# Shaping an antibody against a Bacteroidota anti-sigma factor antagonist

This site on an anti-sigma factor antagonist from Bacteroidota poses a mixed chemical problem. Serine hydroxyls, positive charges and oily side chains lie close together, so a binder must cover hydrophobic surface without leaving polar groups unpaired. All structures and outcomes here are computed, not measured.

Target: MNITESKAGEINIVSIEGRLDTTNYGELEHHLSSLTDNDEVQILLDLSQLEYISSSGLRILLMFLKKIKAAEGRFMLCSMSNDIKEIFEISGFINIFEIFDDQEAALK

Starting antibody Fv: VH: EVQLVESGGGLVQPGGSLRLSCAASGFSSDDQFSHWVRQAPGKGLEWVASIILSVGLTSYADSVKGRFTISADTSKNTAYLQMNSLRAEDTAVYYCAREYDDSEYPGPLIYAHYWGQGTLVTVSS VL: DIQMTQSPSSLSASVGDRVTITCRASQSISDEEFAWYQQKPGKAPKLLIYSASILQSGVPSRFSGSRSGTDFTLTISSLQPEDFATYYCQQSYGFMTFTFGQGTKVELK

Here is the predicted structure of the unmutated complex.
Amino acid sequence: MNITESKAGEINIVSIEGRLDTTNYGELEHHLSSLTDNDEVQILLDLSQLEYISSSGLRILLMFLKKIKAAEGRFMLCSMSNDIKEIFEISGFINIFEIFDDQEAALK
Amino acid sequence: EVQLVESGGGLVQPGGSLRLSCAASGFSSDDQFSHWVRQAPGKGLEWVASIILSVGLTSYADSVKGRFTISADTSKNTAYLQMNSLRAEDTAVYYCAREYDDSEYPGPLIYAHYWGQGTLVTVSS
Amino acid sequence: DIQMTQSPSSLSASVGDRVTITCRASQSISDEEFAWYQQKPGKAPKLLIYSASILQSGVPSRFSGSRSGTDFTLTISSLQPEDFATYYCQQSYGFMTFTFGQGTKVELK
Repeated sequence: MNITESKAGEINIVSIEGRLDTTNYGELEHHLSSLTDNDEVQILLDLSQLEYISSSGLRILLMFLKKIKAAEGRFMLCSMSNDIKEIFEISGFINIFEIFDDQEAALK
Repeated sequence: EVQLVESGGGLVQPGGSLRLSCAASGFSSDDQFSHWVRQAPGKGLEWVASIILSVGLTSYADSVKGRFTISADTSKNTAYLQMNSLRAEDTAVYYCAREYDDSEYPGPLIYAHYWGQGTLVTVSS
Repeated sequence: DIQMTQSPSSLSASVGDRVTITCRASQSISDEEFAWYQQKPGKAPKLLIYSASILQSGVPSRFSGSRSGTDFTLTISSLQPEDFATYYCQQSYGFMTFTFGQGTKVELK
């Protein structure tokens, strides 16, 4: 799994490539914790290169959704493939996250 | 020490209602699934319903959709299963179950590490 | 909907035997979406193996889990008297829907 970070104004963009599962969720947790520990709580997660997400990956997203909301921040997702969107729909997570078609829609 | 205790089972006529309770103790996180799993006499395990406590997100087996409602009161550490329009095929021991309570390990949401003793529901004329 | 087919439905074995139980998923699932449970008569189920191959705390090392494609295998390397029970596989593809296999009863020969 590859993680890259960039910034658009006040919004930190975290891009994920590959698989997010039990073998690597800690890498994403580290990146997101580093941001939230430094009060960077405006976060856009770009999923355009994400190929797979497991229940461990979804739990990490839920944990940071809760943490960021408690800090009065904003946690946004964008650019899901059809496969990733299906997982979010089946789980009902489509209804609890702020989800956008792409970065441009999220950053408006 | 983690404990789960079911209650509310009993004998009910077809078309009737029951409310099951699952009292939990020793849990500290609300990011967990709470599950109901049933087992008809002499049969295998059947998942019934789940709730993610922190967000109230629910899911149901097709066999119970529209008739059963899972809910929780986190201030009482208690999950509920409201069962309406009961049928003979709903006769079973109903277990509540929860995943592991470890705030340092955000493991998979799906495993039932803790189980109650079960409560019997009999739907019969 | 993912179907989980366990095989065999029952088996008879002696203490010390190597026992193998198979659970086949009707489509590909990840290891994280698969578990094994043990149930003794009159008792609640007990988690044995999660994520296909990881032993739950307190489970003896004679239990192991493995996977080949859509086939998941529970192995008991040397059956003990306390291992006579019914074993269930479980999957949770999409992790808000759950399916158990029909069970495998392991009986004393």

Numbering is sequential along each chain. HC and LC mark the antibody's heavy and light chains, and unlabelled residues belong to the target.

Initially, HC acids pair with R59 and K66, LC E32 hydrogen-bonds to T22 and the S54–S56 stretch, and both chains touch F93. Each mutant is compared with the working design, the best so far.

## 1. HC D30A, D31E and I52W

When these changes are applied, predicted contact with the target weakens. In CDR-H1, HC A30 cannot keep the aspartate's salt bridge to K66, although HC E31 retains its own. In CDR-H2, HC W52 meets L62 instead of F93. Lost charge pairing and rearranged packing may both contribute. The starting antibody remains the working design.

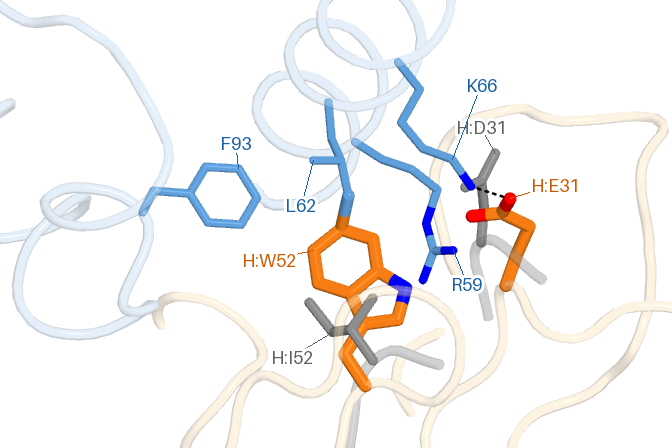
HC I52W and D31E with R59, L62, K66 and F93, showing old side chains in gray, new ones in orange and target residues in blue. In every panel, a dashed line is a polar contact in that particular model; some don't hold up in repeat predictions, and the text doesn't count them.

## 2. HC L57W, P106S and P108T

This mutant's engagement with the target likely remains steady. The pose shifts, and HC W57 trades G92 and F93 for I96 and a hydrogen bond to the S91 backbone. HC S106 loses proline's packing against Y25, R59 and I60, while HC T108 makes no lasting contact. Gains may offset losses, and nothing is kept.

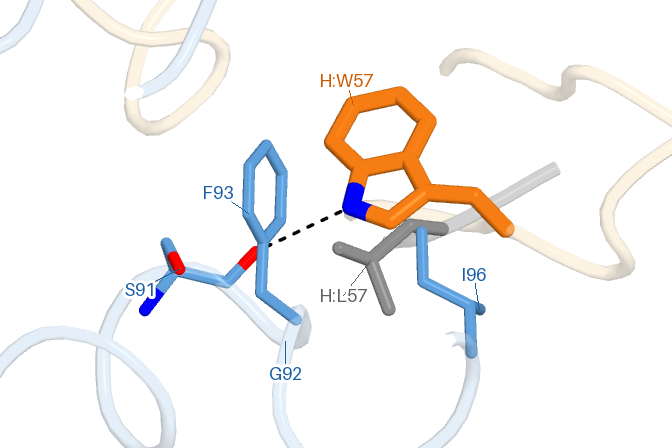
HC L57W with S91, G92, F93 and I96.

## 3. HC S54D and P108Y, LC S30E

These changes have a roughly neutral predicted influence on binding. HC D54 forms a salt bridge with K66, LC E30 forms one with R19, and HC Y108 rests against S56. However, CDR-H3 loses packing at Y25. Exposed salt bridges often yield little because water already solvates the charges well. The working design stands.

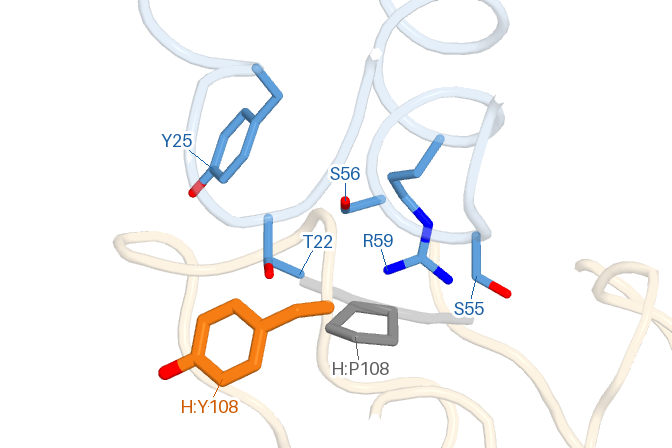
HC P108Y with T22, Y25, S55, S56 and R59.

## 4. HC Y105D, L109Q and A112M, LC G94A

With these changes in place, modelled binding stays about level. LC A94 adds a methyl group against I90, which glycine only grazed. HC D105 leaves Y25, HC Q109 swaps packing against R59 for a backbone hydrogen bond, and HC M112 stays clear of the target. None is carried forward.

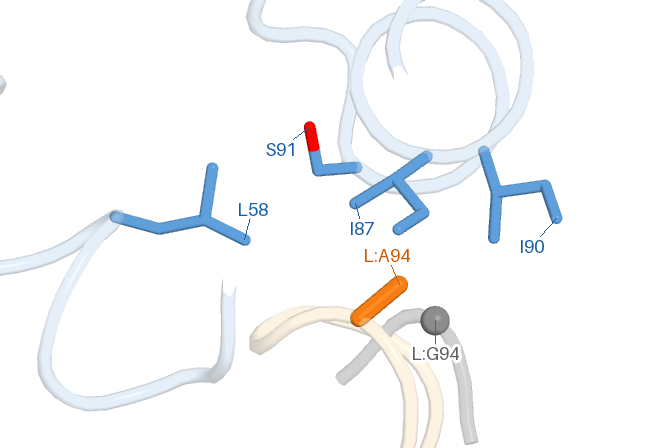
LC G94A with L58, I87, I90 and S91.

## 5. HC Y105W and G107W, LC E33L

This mutant is predicted to be strongly affinity-lowering. It cannot be placed reliably on the target, so its contacts are unknown. Tryptophan may crowd the spot where HC G107 made a backbone hydrogen bond to R59, and leucine cannot reproduce LC E33's side-chain bond to Y52. HC W105 also enlarges the ring beside Y25. The set is discarded.

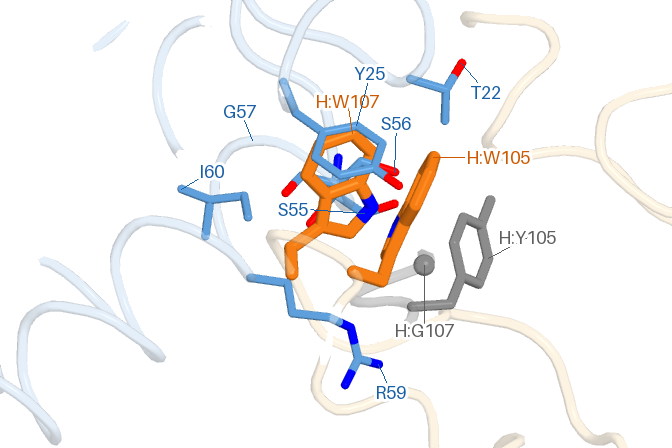
HC G107W and Y105W, laid onto the earlier design's pose, with T22, Y25, S55, R59 and I60.

## 6. HC D31E, I52W, L57F and G107E

Once these changes are adopted, the antibody is expected to bind more loosely. HC W52 leaves F93 for L62 and M63, while HC F57 covers L62, F93 and I96. HC E31 gives up K66 for a backbone hydrogen bond to R59, and HC E107 loses glycine's bond to that arginine. D31E and I52W also appeared together in mutant 1, so their effects remain entangled. Nothing is kept.

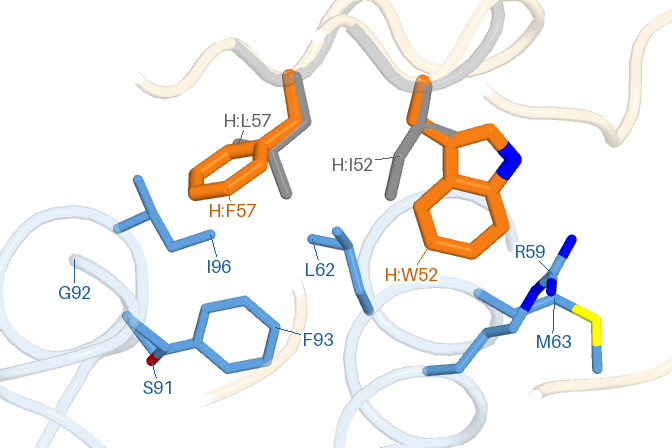
HC L57F and I52W with L62, M63, F93 and I96, the old binder laid onto the new pose.

## 7. HC V55I, Y105Q and L109F

When these changes are applied, contact with the target should persist largely unchanged. The longer HC I55 settles against L62, HC Q105 releases Y25, and HC F109 moves from R59 to T22. Packing seems merely redistributed, and the working design stays.

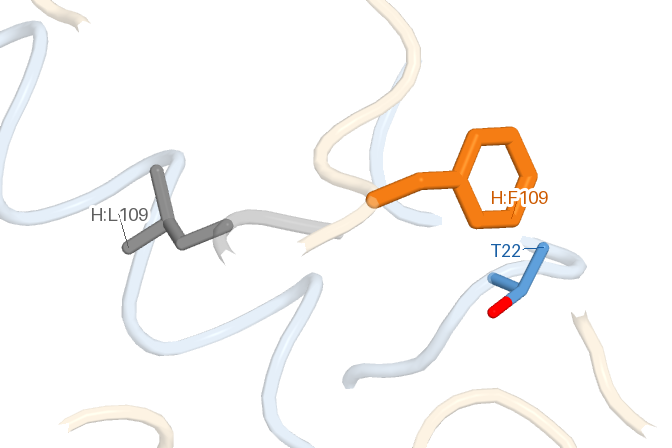
HC L109F with T22, the old binder laid onto the new pose.

## 8. HC P108E, LC Y93R, G94A and F95L

This mutant's engagement with the target likely intensifies. In CDR-L3, LC Y93 only brushed I90, whereas LC R93 lies against Y52 and I87, hydrogen-bonds to the I53 backbone, and makes a backbone bond to S55. Arginine's long hydrocarbon stem and polar tip plausibly suit this mixed surface.

LC A94 meets I90, LC L95 keeps S55, L58 and F93, and HC E108 has no stable contact. No change is isolated, and all enter the working design.

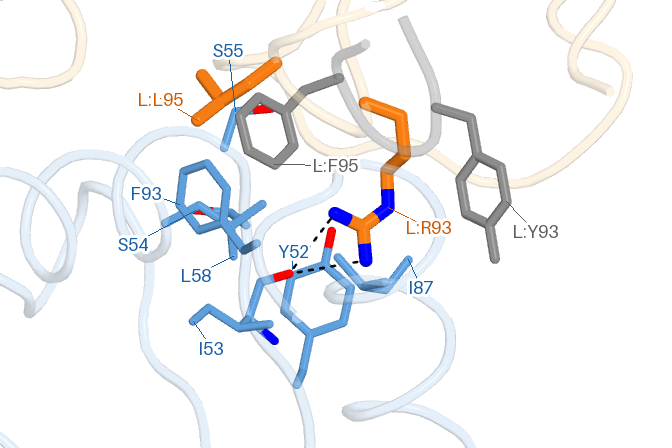
LC F95L and Y93R with Y52, I53, S55, L58, I87 and F93.

## 9. HC G107V, LC F34L and M96I

These changes are predicted to favor binding, though their own contacts do not explain why. HC V107 only skims T22 and S56, LC L34 is out of contact, and LC I96 touches S91 as methionine did. Elsewhere, HC D31 replaces HC E99 as R59's salt-bridge partner, and LC E32 lies near the like-charged D21. All the changes are carried forward.

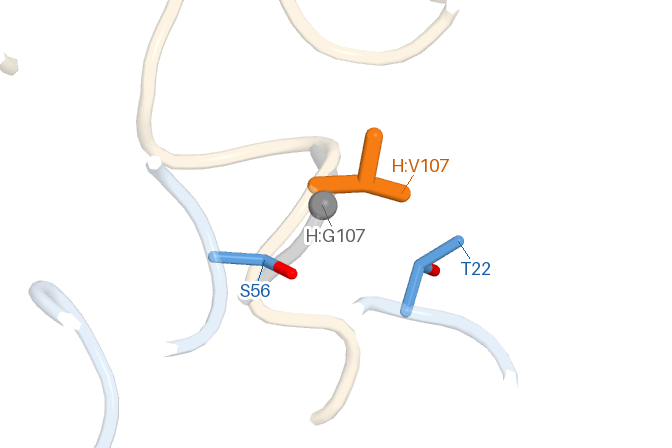
HC G107V with T22 and S56.

## 10. LC E32Q, E33S, R93L and T97R

With these changes in place, predicted binding falls sharply, and no trustworthy pose emerges. LC E32, E33 and R93 had supplied hydrogen bonds around T22 and I53–S56, while LC T97 made no lasting contact. Glutamine would remove the repulsion from D21, but disturbing so much of the polar network probably costs more. The working design is retained.

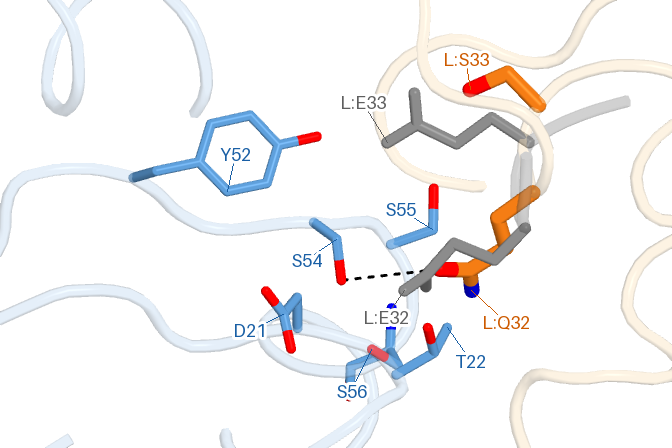
LC E32Q and E33S with D21, T22, Y52 and S54–S56.

## 11. HC D30E and Y105F, LC T97M

This mutant is computed to be affinity-lowering. HC E30 keeps its charge yet loses K66, suggesting that side-chain length matters here. HC D31 switches its salt bridge from R59 to K66. HC F105 remains marginal at Y25, and LC M97 gains contact with I90. These changes are dropped.

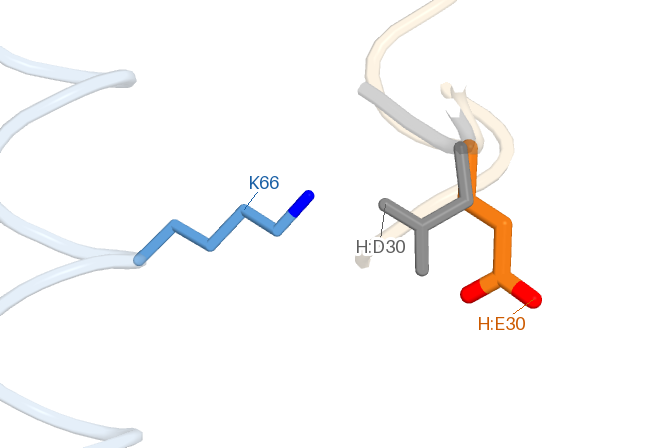
HC D30E with K66.

## 12. HC L109W and I110Y, LC R93W

Once these changes are adopted, the antibody is predicted to bind far more loosely. HC W109 adds contact with M63, and HC Y110 hydrogen-bonds to S55 and S56. But LC W93 abandons Y52 and the I53 backbone, lying instead against I87, I90 and S91. The HC D30–K66 and HC D31–R59 salt bridges also break. Added bulk apparently fails to replace these interactions, and nothing is kept.

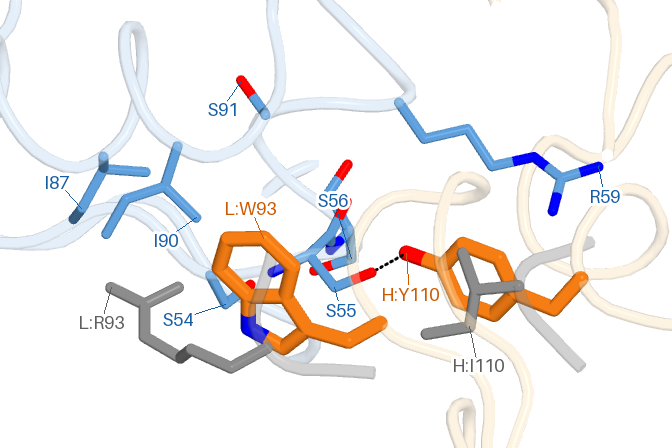
LC R93W and HC I110Y with S55, S56, R59, I87, I90 and S91.

## 13. LC S92N, T97V and F98L

When these changes are applied, contact with the target should strengthen. LC N92 preserves serine's backbone hydrogen bond to S55, LC V97 just reaches I90, and LC L98 makes no stable contact. These small differences leave the gain unexplained, though CDR-L3 may be better supported. This becomes the working design.

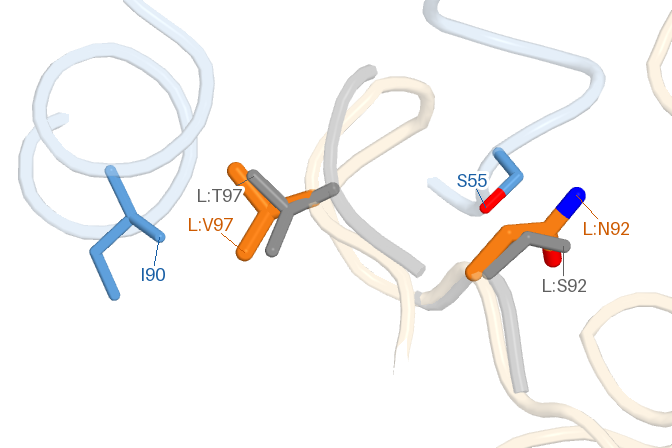
LC S92N and T97V with S55 and I90.

## 14. HC S34M, L53S and A112I

This mutant's engagement with the target likely remains steady. None of these positions holds a target contact before or after. Indirectly, LC N92 gains a hydrogen bond to S55, while the HC D31–R59 bridge and some L62 packing disappear. The changes are not kept.

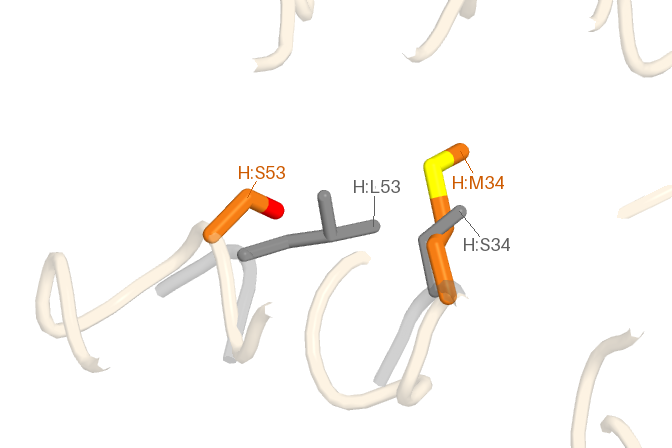
HC S34M and L53S, with no target residue close enough to draw.

## The resulting design

Mutant 13 is the overall best, with a confidently modelled interface and far better predicted binding than the start. It carries HC G107V and P108E, plus LC F34L, S92N, Y93R, G94A, F95L, M96I, T97V and F98L.

Final sequence: VH: EVQLVESGGGLVQPGGSLRLSCAASGFSSDDQFSHWVRQAPGKGLEWVASIILSVGLTSYADSVKGRFTISADTSKNTAYLQMNSLRAEDTAVYYCAREYDDSEYPVELIYAHYWGQGTLVTVSS VL: DIQMTQSPSSLSASVGDRVTITCRASQSISDEELAWYQQKPGKAPKLLIYSASILQSGVPSRFSGSRSGTDFTLTISSLQPEDFATYYCQQNRALIVLTFGQGTKVELK

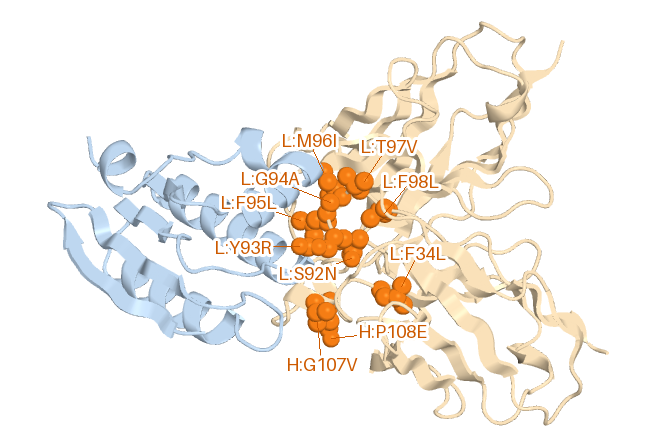
The final complex, with the target pale blue, the binder pale orange and side chains that differ from the start as orange spheres.

## What this target wants

The predictions favor hydrogen-bonding partners around T22 and Y52–S56, supplied by glutamates at LC 32 and 33 and arginine at LC 93. They also favor short acids at HC 30 and 31, facing K66 and R59.

Moderately sized hydrophobic residues complete the modelled interface. LC A94 and L95 cover I90, L58 and F93; HC I52, V55 and L57 cover L62, F93 and I96; and HC L109 and I110 flank R59.

The predictions discourage stripping the LC polar network, replacing HC D30, or putting tryptophan at HC 52, HC 107 or LC 93. Extra salt bridges bring no assured gain. Because every mutant combines changes, these preferences remain inferences about individual positions.